# Fitting a minibinder to a Fusarium membrane protein

A site made mostly of hydrophobic helices poses a problem of fit: many side chains can cover a greasy surface, but few match its shape, and burying a polar group costs energy. Such was the site on this integral membrane protein from Fusarium, where aliphatic and aromatic residues lay alongside a few polar ones.

Target sequence: MSFIYVNRAAHVASLLPALFGINLLTRPEATLESFQYTVPKDPEARSLVSGLARIYGSRNVVISFLLFNISLSGNRKLMSYGFLGAIGMALTDGFVAKAVIGDGQWQHWGFVPIVVGLLIGINYTS

Starting binder, 76 residues: SLREELKRVLRSAKGLTPNQRLHAAFLVAAVDEILAGDPDPSPEDARFVTGLIAGAVRVLMPGHDETAREILRLTD

Co-folded model of the target and the binder:
């Protein structure tokens, strides 16, 4: 398996958090509902939830920006650490979904095998 | 070419939500980037790419597992 495809895949994968981040910034309530969260109807609670969703989205954009720049470096060690951080995010998001909703964890945990495959490619290809 | 077949399958998906339409467009662009310069890689590299894209479809386009299965069939 050739590193060039793994490296290009890393560039693309690093942009995935930004995709969700932009969705959370522009459509916070709809995006939370797509993650199976129930948006409260009380106006004060709804405003707080929407605000927190936008903050969550901004963190996804920042992480994506950092990962993308790391992936452009081509430095396998730095890329590995960056994508391990991304795994930590996906695991956390899935555990939170499971704790709060009792469901929806696989919408986040599903990224873990993808990133693990990428990590294997980053460290074991030429 | 694998690149054009992947894009065709992604574009054939129906009933996408607005977020899923964005995700599908992102995956089309991803295919172009990953397979830039060589739209028909070796069988091993092709399987890596189809596995990656199919996995991404399952997560980014929930309810569209047939699209993911069709992608995997491209390198069976």
């Amino acid at each position: 398996m050739s590193f060039i495809y793994v490296n290009r895949a890393a560039h693309v994968a690093s942009l995935l958090p930004a995709l969700f981040g932009i969705n959370l910034l522009t459509r916070p309530e709809a995006t939370l509902e797509s993650f199976q969260y129930t948006v409260p109807k009380d106006p004060e609670a709804r405003s707080l939830v929407s605000g927190l969703a936008r903050i969550y989205g901004s963190r996804n954009v920042v992480i994506s920006f950092l990962l993308f720049n790391i992936s452009l470096s081509g430095n396998r060690k730095l890329m590995s650490y960056g994508f391990l951080g991304a795994i930590g995010m996906a695991l956390t998001d899935g555990f939170v979904a499971k704790a709060v909703i009792g469901d929806g964890q696989w919408q986040h945990w599903g990224f873990v095998p993808i990133v693990v495959g990428l990590l294997i490619g980053i460290n074991y290809t030429s | 070419s694998l690149r054009e077949e992947l894009k065709r399958v992604l574009r054939s998906a129906k009933g996408l939500t607005p977020n899923q339409r964005l995700h599908a467009a992102f995956l089309v662009a991803a295919v172009d980037e990953i397979l830039a310069g060589d739209p028909d890689p070796s069988p091993e590299d092709a399987r890596f790419v189809t596995g990656l894209i199919a996995g991404a479809v399952r997560v980014l386009m929930p309810g569209h597992d047939e699209t993911a299965r069709e992608i995997l069939r491209l390198t069976d």

All structures were computed, and each verdict reflects predicted interface scores, with no affinity measured. A script chose the swaps, making each mutant from the best design so far, here called the template.

## Helix 3 and the start of helix 2

The first mutant, Val59Leu, outperformed the starting design in silico and became the template. On binder helix 3, valine had touched the target's Gly110 and Phe111. Leucine kept both and also reached Phe20 and Ile114, although binder Leu60 lost Phe111 and Glu33 lost Val12. The longer side chain probably filled this hydrophobic patch more fully.

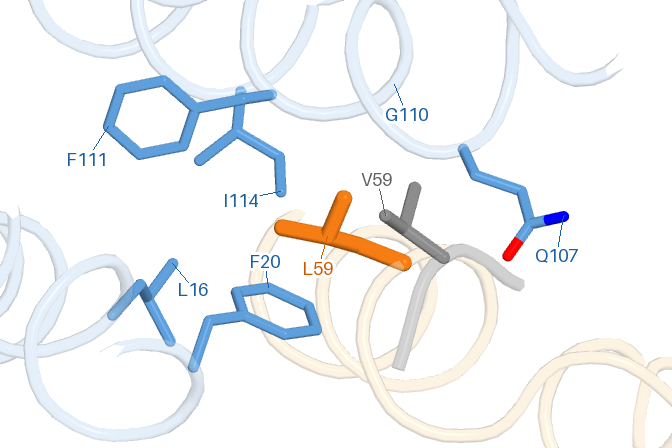
Val59Leu near target Phe20, Gly110, Phe111 and Ile114, with the old side chain gray, the new one orange and target residues blue. The close-ups each come from a single predicted structure, whose polar contacts are dashed; the text counts only contacts that most of the models share.

Asn19Gln with Ala25Glu, both in helix 2, was predicted to boost binding, and the pair was carried forward. Gln19 still lay against target Asn23 but gave up the asparagine's hydrogen bonds to Arg27 and Thr31. Position 25 had no steady target contact either way, while binder Leu22 lost its packing and His23 a hydrogen bond. These contacts did not explain the gain.

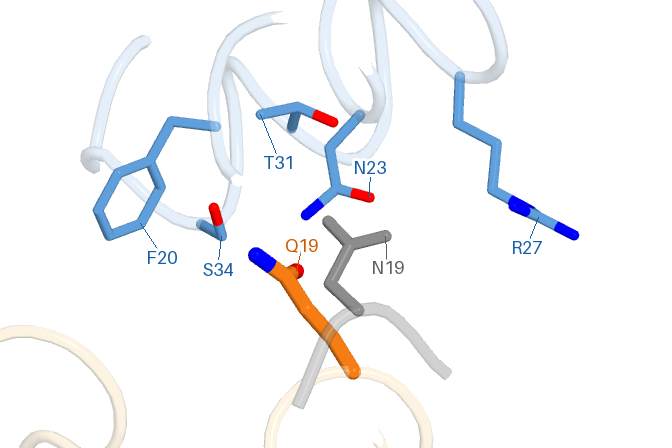
Asn19Gln near target Asn23, Arg27 and Thr31.

Combining Leu35Arg with Leu59Phe made predicted binding far weaker, and the binder could no longer be placed reliably. Leu35, in helix 2, had rested on target Tyr5, and Leu59 on the patch around Phe111. Either a charge at the former or a rigid ring at the latter could have been responsible.

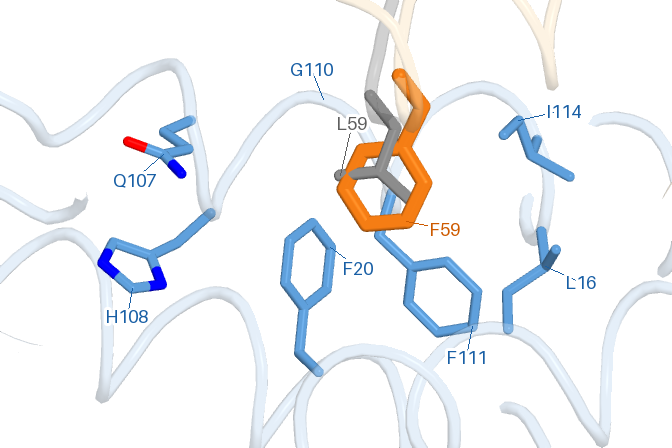
Leu59Phe near target Phe20, Gly110, Phe111 and Ile114.

The mutant carrying His23Trp and Asp45Ser was inferior by the score. In helix 2, tryptophan added target Leu16 to the histidine's contacts with Leu19 and Phe20, but binder Phe26 lost Leu15. In helix 3, serine stayed against target Tyr5 while giving up the aspartate's hydrogen bonds to Ser2. Losing that polar anchor was a plausible cause, though the bulky indole may have contributed.

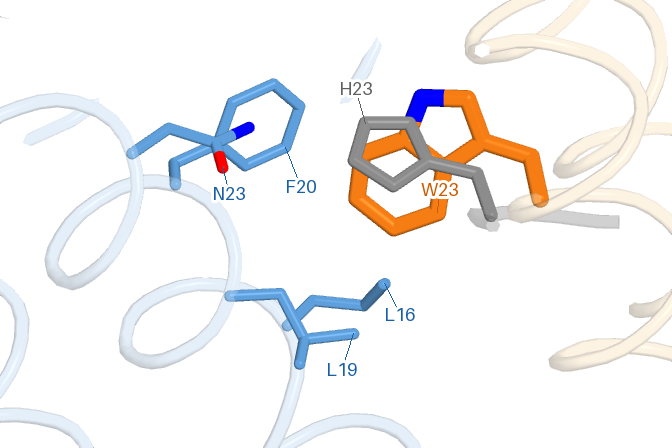
His23Trp near target Leu16, Leu19 and Phe20.

The reversal Leu59Val left predicted binding about the same, so leucine stayed. Valine again touched only target Gly110 and Phe111, letting go of Phe20 and Ile114, while binder Leu22 and Phe26 picked up contacts with Leu19 and Leu16. Leucine's earlier advantage thus seemed to depend on the surrounding sequence.

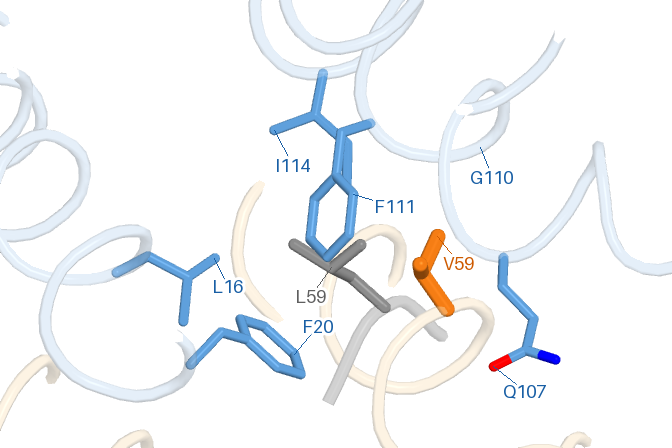
Leu59Val near target Phe20, Gly110, Phe111 and Ile114.

## Helix 2 and its flanking contacts

With Phe26Tyr and Ala30Leu together, the design underperformed badly in silico, yielding no trustworthy docked structure. Phe26 had covered target Val12, Leu15 and Leu19, and Ala30 had sat against Val12 one helical turn along. Enlarging both may have left the helices too little room to meet.

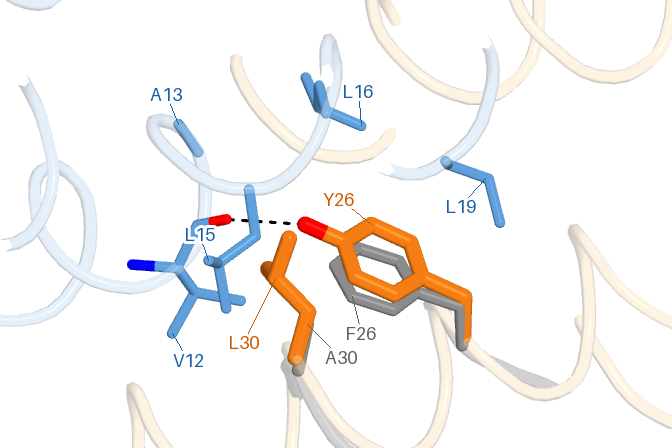
Phe26Tyr and Ala30Leu near target Val12, Leu15, Leu16 and Leu19.

Glu44Met made no appreciable difference to the score and was not kept. The helix 3 glutamate had both lain against target Met1 and hydrogen bonded to its backbone. Methionine preserved only the packing, suggesting that this bond at the flexible chain end was dispensable.

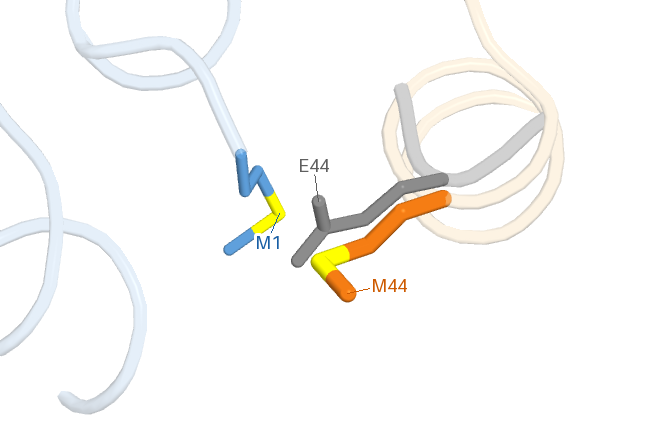
Glu44Met beside target Met1.

The mutant Gln19Asn was level with the template, which kept its glutamine. Asparagine formed a hydrogen bond to target Asn23 where glutamine had simply packed. Either amide served, hinting that Ala25Glu had mattered in the earlier gain, perhaps through an effect within the binder.

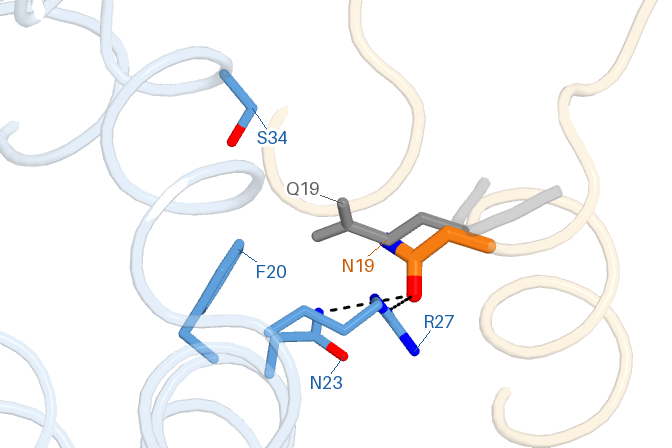
Gln19Asn near target Asn23 and Arg27.

Ile34Met plus Val49Arg was predicted to diminish binding severely, and the model found no convincing arrangement of the complex. Ile34, at the end of helix 2, had nestled against target Arg8, Ala9 and Val12, with a backbone hydrogen bond to Arg8. Val49, in helix 3, had no steady target contact. Methionine might have fitted poorly, or arginine might have crowded the helices, but the two effects could not be separated.

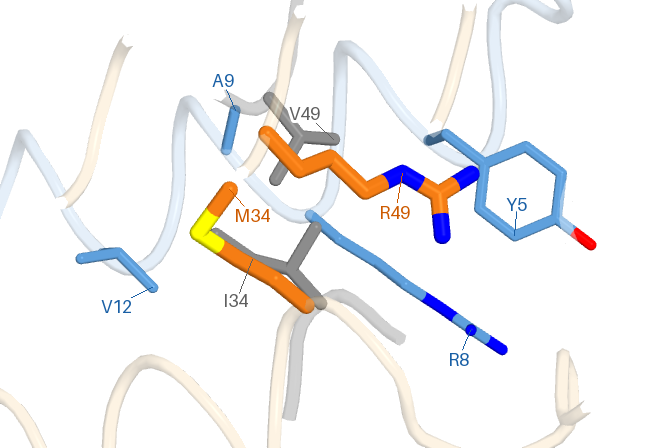
Ile34Met and Val49Arg near target Tyr5, Arg8, Ala9 and Val12.

## Around the target's first helix

Asp38Lys, in the loop between binder helices 2 and 3, was far inferior by the score. Aspartate had hydrogen bonded to target Tyr5, whereas lysine merely lay against Ile4 and Tyr5. Besides removing that bond, the swap put a positive charge near target Arg8, so repulsion was a reasonable suspect.

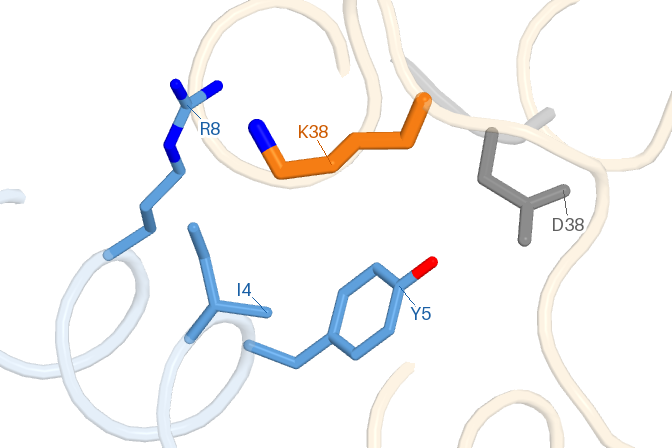
Asp38Lys near target Ile4, Tyr5 and Arg8.

Pairing Glu33Ala with Phe48Tyr left predicted binding essentially unchanged, and neither was adopted. In helix 2, glutamate had only grazed target Arg8, and alanine just brushed Arg8 and Val12. In helix 3, Tyr48 kept target Met1 and Val6, traded Tyr5 and Ala9 for Gly117 and Gly121, and hydrogen bonded to the Gly117 backbone. The gains and losses may have cancelled.

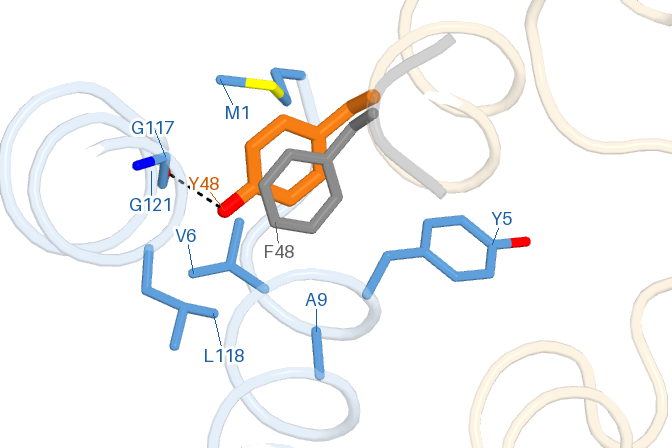
Phe48Tyr near target Met1, Tyr5, Val6, Ala9, Gly117 and Gly121.

Phe26Tyr alone underperformed the template in silico. Tyrosine hydrogen bonded to the backbone of target Val12 and packed on Val12 and Leu16, but left Leu15 and Leu19; binder Ile34 and Leu59 also lost contacts. Accommodating the hydroxyl apparently pulled the ring from a better position. The drop was smaller than with Ala30Leu present, suggesting that leucine had added to the damage.

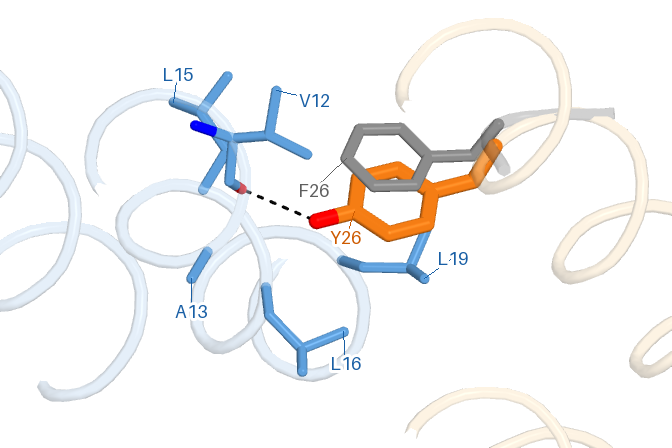
Phe26Tyr near target Val12, Leu15, Leu16 and Leu19.

Predicted binding was stronger with Glu33Tyr, and this mutant became the template. Where glutamate had hardly reached target Arg8, tyrosine packed against Arg8 and His11 and hydrogen bonded to His11. An aromatic ring can lie along an arginine side chain while its hydroxyl meets a polar partner, which probably suited this edge of the site.

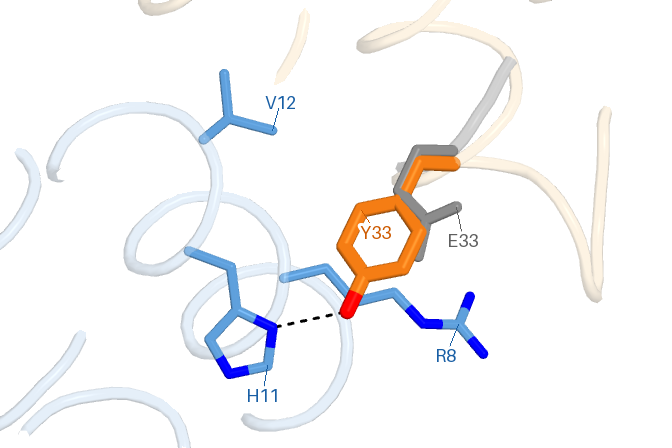
Glu33Tyr near target Arg8, His11 and Val12.

## The hydrophobic center and the binder loop

Together, Phe26Glu and Leu60Asn were predicted to diminish binding sharply. Glu26 scarcely reached target Leu19, abandoning the ring's contacts with Val12 and Leu15. Asn60, in helix 3, made no lasting contact where leucine had covered target Leu16, Leu19 and Phe20. Both swaps offered polar groups to a greasy surface, and their shares of the loss were unknown.

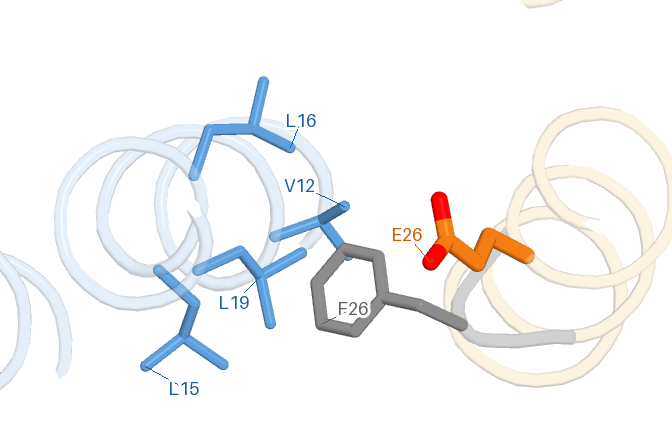
Phe26Glu near target Val12, Leu15, Leu16 and Leu19.

The loop swap Gly37Asp was a draw by the score, so glycine remained. Aspartate formed a salt bridge with target Arg8 where glycine had made no steady contact. The cost of stripping water from the charges, or of losing glycine's backbone freedom, may have offset the attraction.

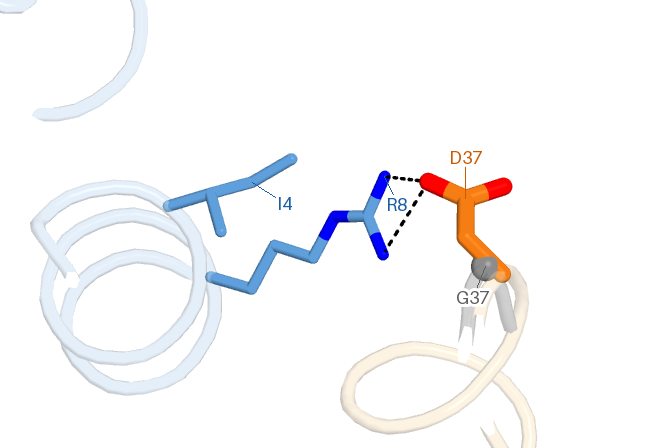
Gly37Asp near target Ile4 and Arg8.

Ile34Val with Glu44Leu performed much like the template in silico and was not retained. Valine kept the packing and backbone hydrogen bond to target Arg8 but fell short of Ala9 and Val12. Leu44, like methionine before it, touched target Met1 without a hydrogen bond. Both positions appeared to have some latitude.

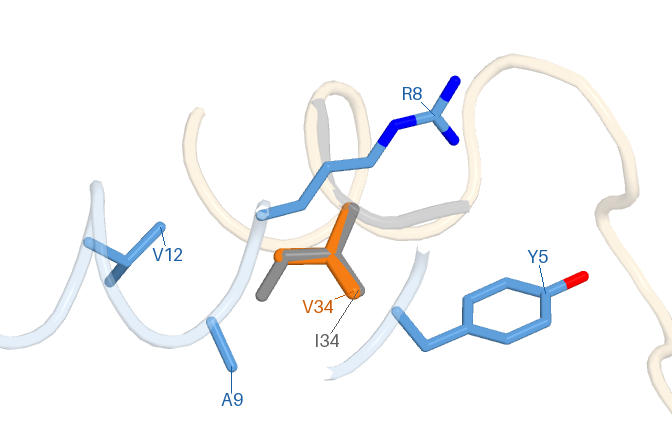
Ile34Val near target Arg8, Ala9 and Val12.

## What this target wants from a binder

The best design carried Val59Leu, Asn19Gln, Ala25Glu and Glu33Tyr. It was far superior to the start by the score, and its interface was predicted with confidence.

Final sequence: SLREELKRVLRSAKGLTPQQRLHAEFLVAAVDYILAGDPDPSPEDARFVTGLIAGAVRLLMPGHDETAREILRLTD

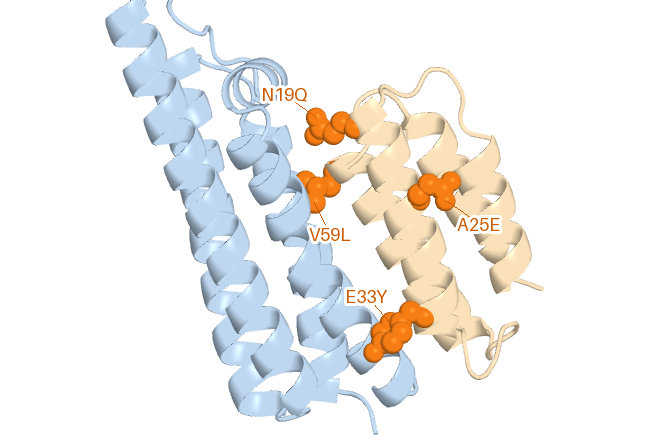
The whole final complex, with the target pale blue, the binder pale orange and side chains that differ from the start as orange spheres.

The predictions favored a closely fitted nonpolar center. Binder Phe26 covered target Val12, Leu15 and Leu19, with a small Ala30 beside it, while Leu60 covered Leu16, Leu19 and Phe20. Aliphatic, branched residues suited position 59, facing target Phe111, and position 34, facing Arg8, and an aromatic ring at 48 served the area around Met1 and Val6.

At the edges, the predictions favored Tyr33 against target Arg8 and His11, and supported keeping Asp45 by Ser2 and Asp38 in the loop near Tyr5, although the Asp38 hydrogen bond was absent from the final model. Positions 19 and 44 accepted the alternatives tried.

The clearest things to avoid were lysine at 38 and a hydroxyl on the ring at 26. Paired swaps also argued for caution with polar residues at 26 and 60, extra bulk at 23, 30 or 59, methionine at 34, and arginine at 35 or 49. A new hydrogen bond or salt bridge did not by itself improve predicted binding; the one that accompanied a gain came with added packing.